Designing a Minibinder for a Bacterial NUDIX Protein

A phenylalanine on a surface loop is the most distinctive residue of the site considered here, offering a broad nonpolar ring among largely polar neighbours. It belongs to the target, a NUDIX domain-containing protein from the bacterial candidate phyla, possibly represented here by a single domain.

Target sequence: MGKLPGIFNVAVEAVIVKNGKVLITQRSFERSHAPGEWEIITGRVDQGETFEEALKREVKEEVNLVVEPLQPFNTFHFFRGPEKAEHLGVSFLCEYVSGEIALNDKEQIAYKWTTPKAALSLIKDISIINSIHKLEEII

Starting binder sequence: MSKKKLTNKEYAALHEKFVDAKGDDKKVKAFIAELDAIIEANGGKMDLVFMRFLGALWKELAGYKSQQDALKELALKYNPNFFDIMAKDNQ

Co-folded model of the target and the binder:
Amino acid sequence: MGKLPGIFNVAVEAVIVKNGKVLITQRSFERSHAPGEWEIITGRVDQGETFEEALKREVKEEVNLVVEPLQPFNTFHFFRGPEKAEHLGVSFLCEYVSGEIALNDKEQIAYKWTTPKAALSLIKDISIINSIHKLEEII
Amino acid sequence: MSKKKLTNKEYAALHEKFVDAKGDDKKVKAFIAELDAIIEANGGKMDLVFMRFLGALWKELAGYKSQQDALKELALKYNPNFFDIMAKDNQ
Repeated sequence: MGKLPGIFNVAVEAVIVKNGKVLITQRSFERSHAPGEWEIITGRVDQGETFEEALKREVKEEVNLVVEPLQPFNTFHFFRGPEKAEHLGVSFLCEYVSGEIALNDKEQIAYKWTTPKAALSLIKDISIINSIHKLEEII
Repeated sequence: MSKKKLTNKEYAALHEKFVDAKGDDKKVKAFIAELDAIIEANGGKMDLVFMRFLGALWKELAGYKSQQDALKELALKYNPNFFDIMAKDNQ
């Protein structure tokens, strides 16, 4: 008899690339977690979604872009929220396809298309820094 | 008098001004005076979003003790429970 099975939420990180630059966004100060910090679009996978469906939905919701998910390239793990819900996440390289950025202003207050190196000067989150380092290995 | 709430654009602009000032004692002092005036114009009150903004700036000043202390003084001037509120808010 092994240990009881655990329950994980699933997250995706959409690393969007356009002309060699990655999209980063700045969290709204209306958010309790990491207000004002620069990040890469991340969201939970809903029941019934594939990874690709979740990526496309989150990107459309947060920044109003159409992207094509190309490949997974990183995994991460974290706890979030008052219940400290356990999450496993996957980072995907996503290609910009079309659209003009329109921020979800409840979630994000600014954005930048920037080089991976310039992104590293703005981002504080260790998991995102690791994703950017791994991104540099494949683009 | 209607409640005055900063817009996302105003928060982004203030944060950019802070980033430009960080590390320079005179610029940070002037910036803190600007924040002080914003709070006074709102009747000496900070809403939760503004407190999150100050908390983020305070953390960003960790390498600049005197500047961090000056921001701490501003926050405590208007809310003595500032750090307790921010600790509970940070989940």

All structures are computed, and each effect comes from comparing predicted interfaces rather than from measurement. Every design alters the incumbent, the best binder so far, which is initially this 91-residue helical protein.

(1) Changing tyrosine 11 to leucine, histidine 15 to tyrosine and valine 49 to leucine is predicted to weaken binding. Both leucines still rest against the target's Phe29, while position 15 trades a hydrogen bond with the target's Gln26 for contact with the same ring. The binder also gains hydrogen bonds elsewhere, so the contacts do not readily explain the decline.

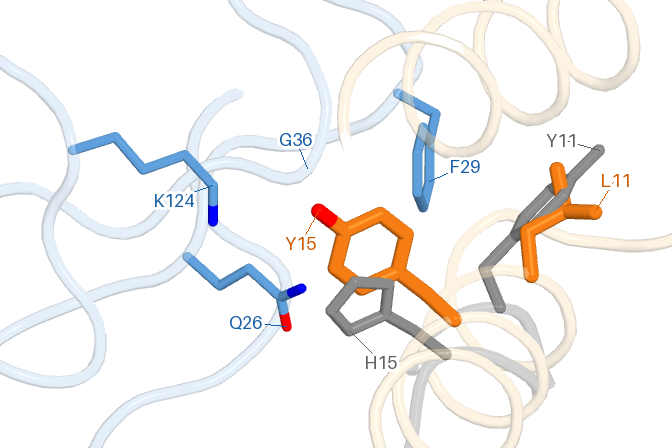
Histidine 15 to tyrosine and tyrosine 11 to leucine near the target's Gln26 and Phe29, with old side chains gray, new ones orange and target residues blue. Here and below, any dashes link polar atoms that lie close in one sampled model; some don't hold up in repeat predictions, and the text doesn't count them.

(2) With asparagine 8 to tyrosine, arginine 52 to threonine and asparagine 90 to histidine, predicted binding is greatly reduced. No reliable complex emerges. In the incumbent, Arg52 of helix 3 hydrogen-bonds to the backbone of the target's Glu30 and lies along Arg31, Ser32 and Pro35, a span that threonine is probably too short to cover.

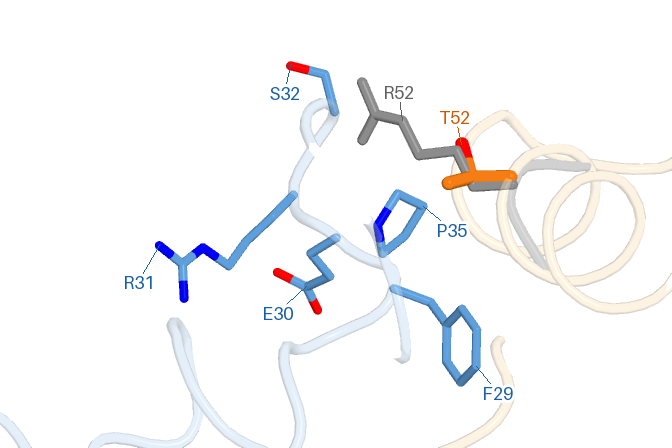
Arginine 52 to threonine, overlaid on the incumbent's pose, beside target residues Phe29 to Ser32 and Pro35.

(3) Asparagine 8 to phenylalanine, arginine 52 to tryptophan and phenylalanine 53 to valine together give what is expected to be a much weaker binder. Its placement is uncertain. The design removes two side chains that hydrogen-bond to the target's backbone and a ring that meets the target's Phe29, and any of these losses could matter.

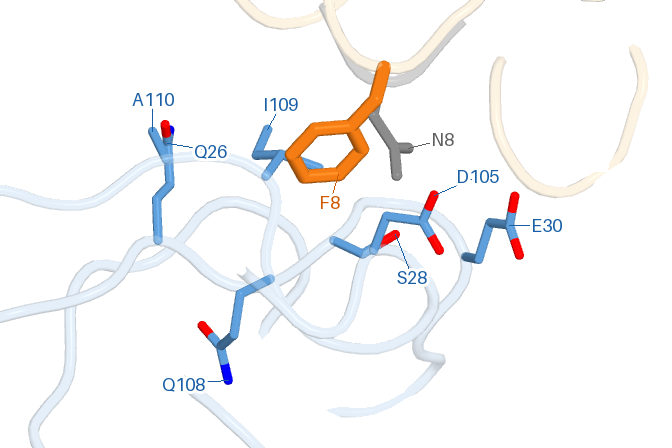
Asparagine 8 to phenylalanine, superposed on the incumbent's pose, near the target's Asp105 and Ile109.

(4) Asparagine 8 to leucine, alone, is predicted to be very harmful. Asn8, on helix 1, hydrogen-bonds to the backbone of the target's Asp105 and leans on Ile109, whereas the variant has no dependable binding position. Leucine is similar in size but cannot make that bond, which suggests that the polar amide is what counts.

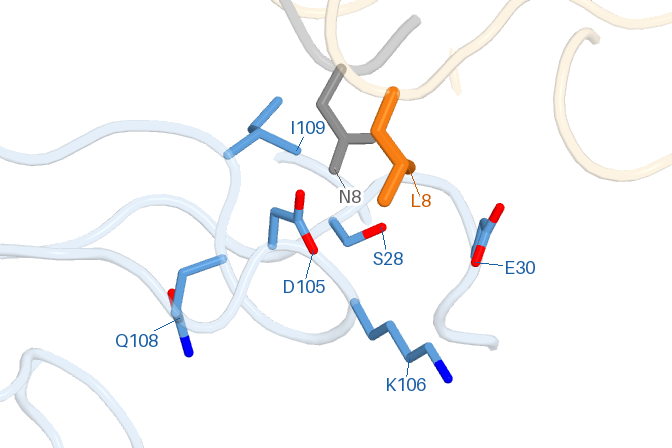
Asparagine 8 to leucine near the target's Asp105 and Ile109.

(5) After tyrosine 11 to methionine, valine 49 to histidine and aspartate 89 to tyrosine, the modelled interaction gets far weaker. The binder cannot be placed with confidence. Tyr11 and Val49 both border the target's Phe29, while Asp89 only grazes Ser32, so disturbed packing around the ring is the likelier cause.

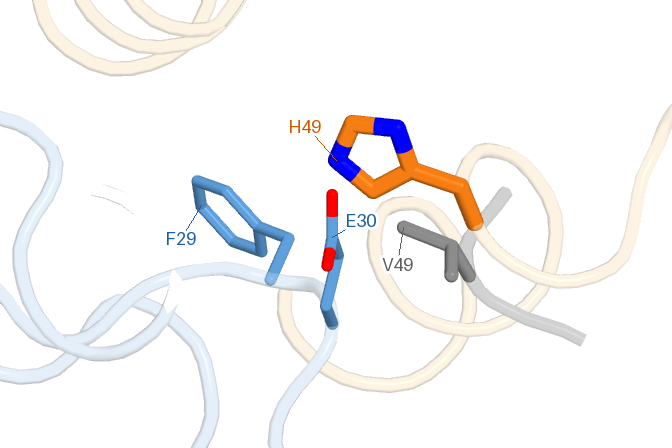
Valine 49 to histidine beside the target's Phe29 and Glu30.

(6) Combining valine 49 to lysine, arginine 52 to tryptophan and phenylalanine 53 to tyrosine is predicted to weaken binding severely. No convincing arrangement remains. All three positions face the target's Phe29 loop, where a new charge and two bulkier rings may be hard to accommodate.

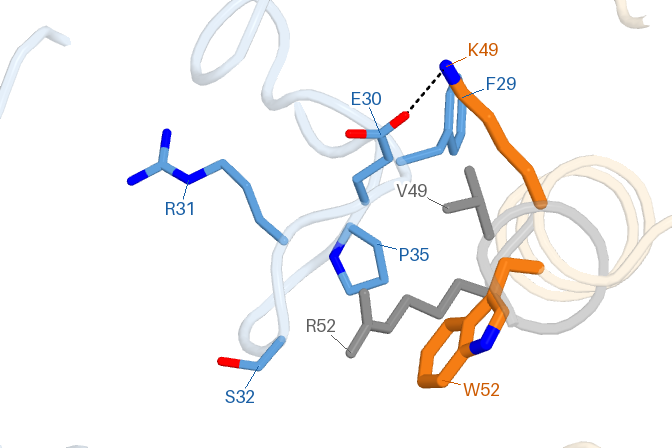
Arginine 52 to tryptophan and valine 49 to lysine at the target's Phe29, Glu30 and Pro35.

(7) With alanine 12 to serine, histidine 15 to tyrosine and methionine 46 to isoleucine, predicted binding is improved, and this design becomes the incumbent. Tyr15 lies against the target's Gln26 in place of histidine's hydrogen bond, and Ser12 only brushes Ile109, on which alanine rested. Position 46, in a loop, makes no lasting contact before or after. The broader ring may help, but no change is isolated, and Tyr15 also appeared in the first design.

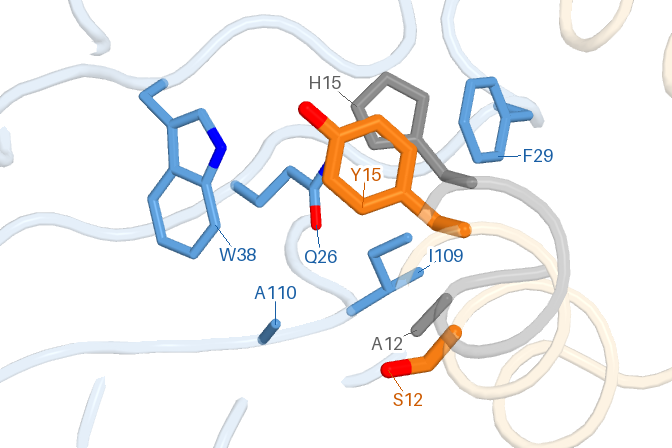
Histidine 15 to tyrosine and alanine 12 to serine near the target's Gln26, Phe29 and Ile109.

(8) The single change phenylalanine 53 to isoleucine is expected to yield a far weaker binder. Phe53 sits against the target's Phe29, and without it the complex is poorly defined. Since isoleucine is also hydrophobic, the size and flat shape of the ring appear to matter.

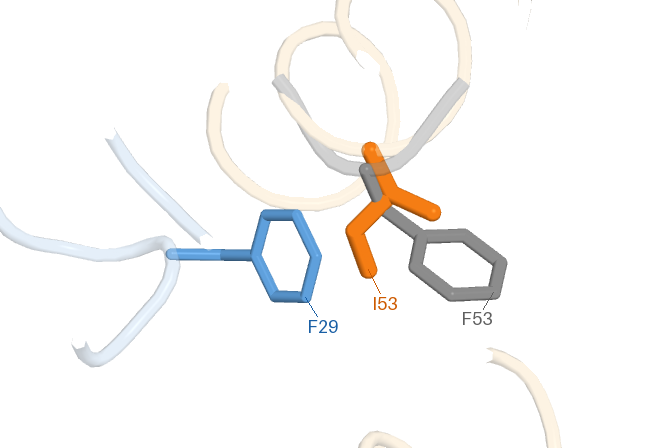
Phenylalanine 53 to isoleucine beside the target's Phe29.

(9) Tyrosine 15 to threonine, arginine 52 to leucine and glutamate 60 to glutamine are together predicted to be highly harmful. No trustworthy docking results. Threonine offers the target's Gln26 less surface, and leucine cannot reproduce arginine's bond to the Glu30 backbone. Glu60, hardly in contact with the target's Lys124, seems the smaller loss.

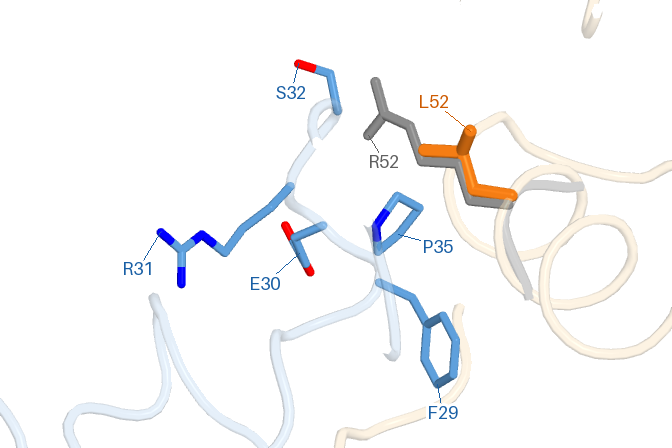
Arginine 52 to leucine, overlaid on the incumbent's pose, near the target's Glu30, Ser32 and Pro35.

(10) For valine 49 to glutamate, arginine 52 to tryptophan and phenylalanine 53 to leucine, the modelled interaction gets much weaker. Glu49 brings a negative charge close to the target's Glu30, and Trp52 keeps contact with Ser32 and Pro35 but loses Arg31 and the backbone bond. Leu53 still meets Phe29. Repulsion and poorer loop contact plausibly outweigh a new bond from the binder's Ser12 to the target's Gln26.

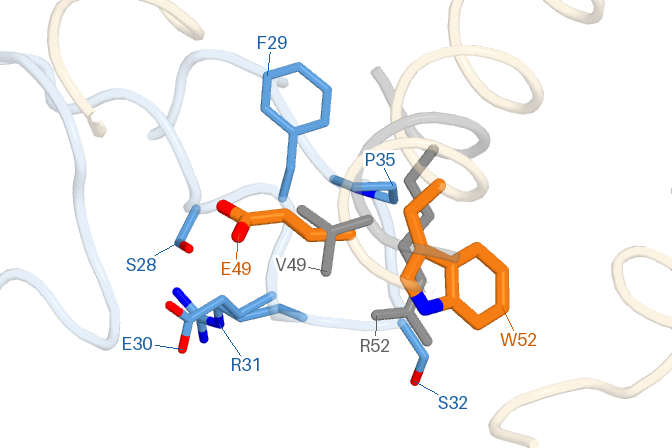
Arginine 52 to tryptophan and valine 49 to glutamate beside the target's Glu30, Ser32 and Pro35.

(11) When asparagine 8 changes to glutamate, valine 49 to methionine and arginine 52 to valine, predicted binding is sharply reduced. The binder's position becomes doubtful. Neither charged glutamate nor valine has a side-chain hydrogen-bond donor, so the links to the target's Asp105 and Glu30 backbones are presumably both lost.

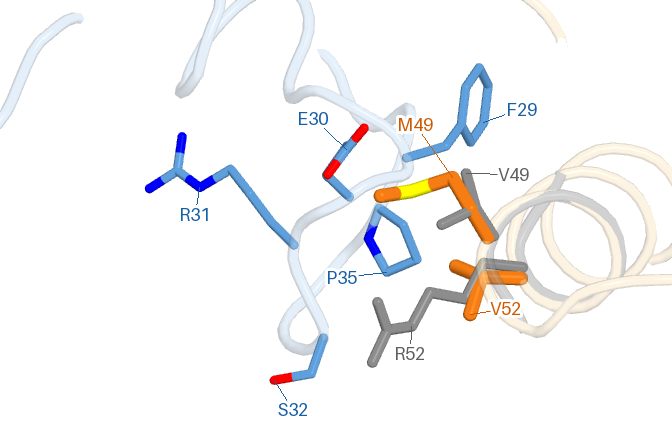
Arginine 52 to valine and valine 49 to methionine, superposed on the incumbent's pose, near the target's Phe29 and Glu30.

(12) Asparagine 8 to leucine, tyrosine 11 to leucine and serine 12 back to alanine are predicted to weaken binding greatly. No credible complex forms. Leu8 alone had this effect on the starting binder, so losing the bond to the target's Asp105 may be explanation enough.

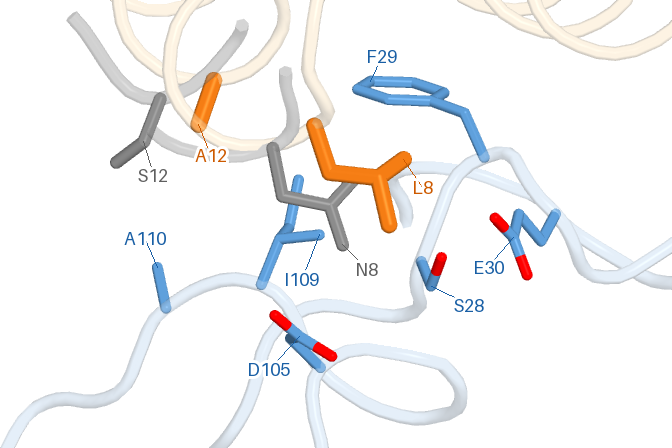
Asparagine 8 to leucine and serine 12 to alanine near the target's Asp105, Ile109 and Ala110.

(13) The design carrying tyrosine 15 to valine, valine 49 to isoleucine and glutamate 60 to aspartate is expected to be a weaker binder. Val15 touches the target's Phe29 instead of Gln26, Ile49 preserves valine's contacts, and Asp60 forms a salt bridge with the target's Lys124. That ion pair may not compensate for the smaller side chain at position 15.

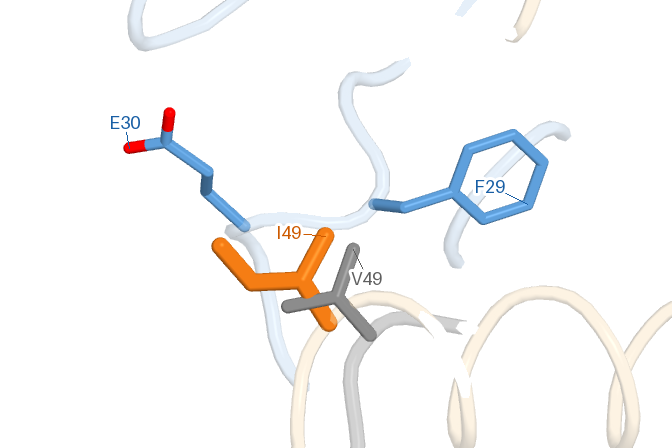
Valine 49 to isoleucine beside the target's Phe29 and Glu30.

(14) Phenylalanine 18 to leucine is predicted to strengthen binding, and it is carried into the incumbent. Neither side chain makes sustained contact with the target. However, the binder's Ser12 now hydrogen-bonds to the target's Gln26 and rests on Ile109, while Tyr15 moves from Gln26 to Phe29. The smaller residue may act indirectly, letting helix 1 settle differently.

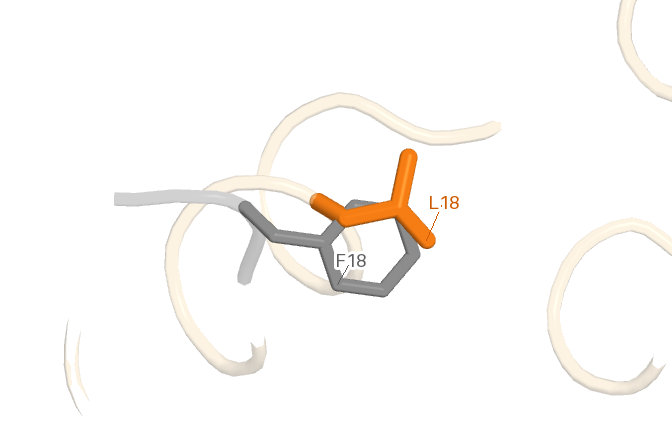
Phenylalanine 18 to leucine, with no target residue near enough to draw.

(15) With glutamate 16 to tyrosine, the modelled interaction gets far weaker. Glu16, on helix 1, forms a salt bridge with the target's Lys112, whereas tyrosine merely skims Lys112 and Leu122. The bulky ring may fit poorly here, offering little in return for the ion pair.

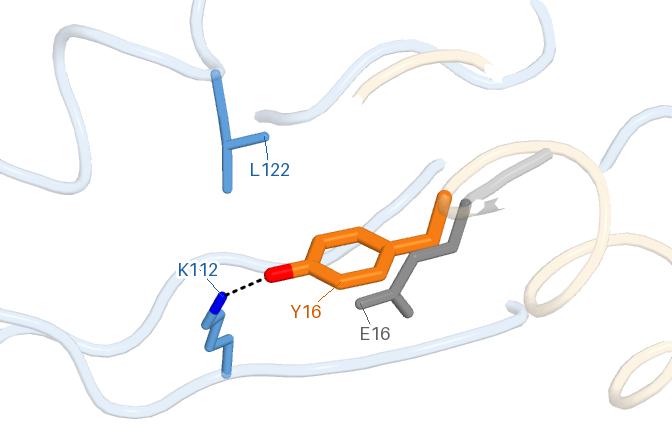
Glutamate 16 to tyrosine near the target's Lys112 and Leu122.

(16) Arginine 52 to glutamine is predicted to be strongly harmful. Gln52 hydrogen-bonds to the backbone of the target's Phe29 and Arg31 and still touches Pro35, but gives up the Glu30 bond and the packing along Arg31 and Ser32. Hydrogen bonding alone therefore seems insufficient, and arginine's reach or charge probably contributes.

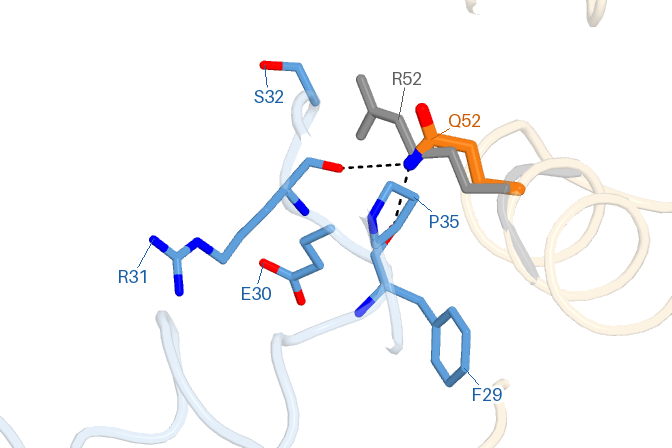
Arginine 52 to glutamine beside target residues Phe29 to Ser32 and Pro35.

(17) Glutamate 16 to glutamine, aspartate 25 to proline and glutamate 60 to arginine are jointly predicted to be helpful, and the design replaces the incumbent. Gln16 loses the salt bridge to the target's Lys112, which thus appears dispensable in this setting, and Pro25, like the aspartate, has no persistent target contact. Arg60 gives up the incumbent's salt bridge to the target's Lys124 but hydrogen-bonds to the backbone of Ser121 and Leu122 and lies against Leu122 and Lys124. The binder's Val19 also gains contact with Leu122, while Ser12 leaves Ile109. The new contacts may outweigh the like charges of Arg60 and Lys124, although no single change can be credited.

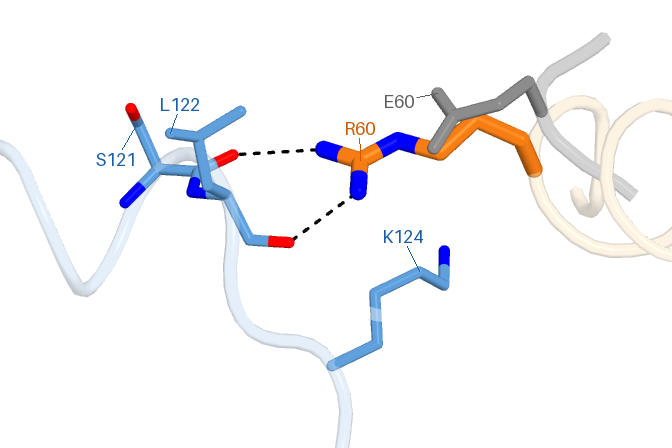
Glutamate 60 to arginine near the target's Ser121, Leu122 and Lys124.

This last design is the best overall, retaining the changes of designs 7, 14 and 17. It has a confidently modelled interface and is expected to be a much stronger binder than the starting protein.

Final binder sequence: MSKKKLTNKEYSALYQKLVDAKGDPKKVKAFIAELDAIIEANGGKIDLVFMRFLGALWKRLAGYKSQQDALKELALKYNPNFFDIMAKDNQ

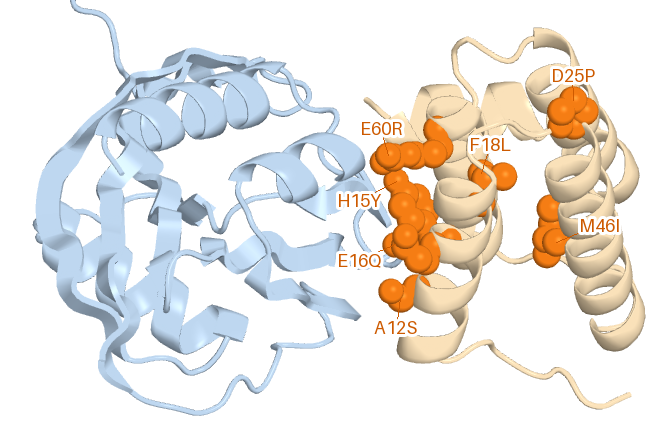
The final complex, with the target pale blue, the binder pale orange and side chains that differ from the start as orange spheres.

The predictions favor a binder that surrounds the target's Phe29 with aromatic side chains at positions 11, 15 and 53 and a compact valine at 49. They also favor hydrogen-bond donors directed at the target's backbone, namely Asn8 at Asp105 and Arg52 at Glu30. Single changes support Asn8, Arg52 and Phe53 most clearly, along with leucine at 18, away from the interface. With less certain individual contributions, the binder's Ser12 bonds to Gln26, Lys59 pairs with Glu37, and Val19 and Arg60 engage Leu122. The changes to avoid, on these predictions, are a nonpolar residue at 8, loss of the ring at 53, replacement of arginine at 52, a bulky aromatic at 16 and, more tentatively, an acid at 49 beside the target's Glu30.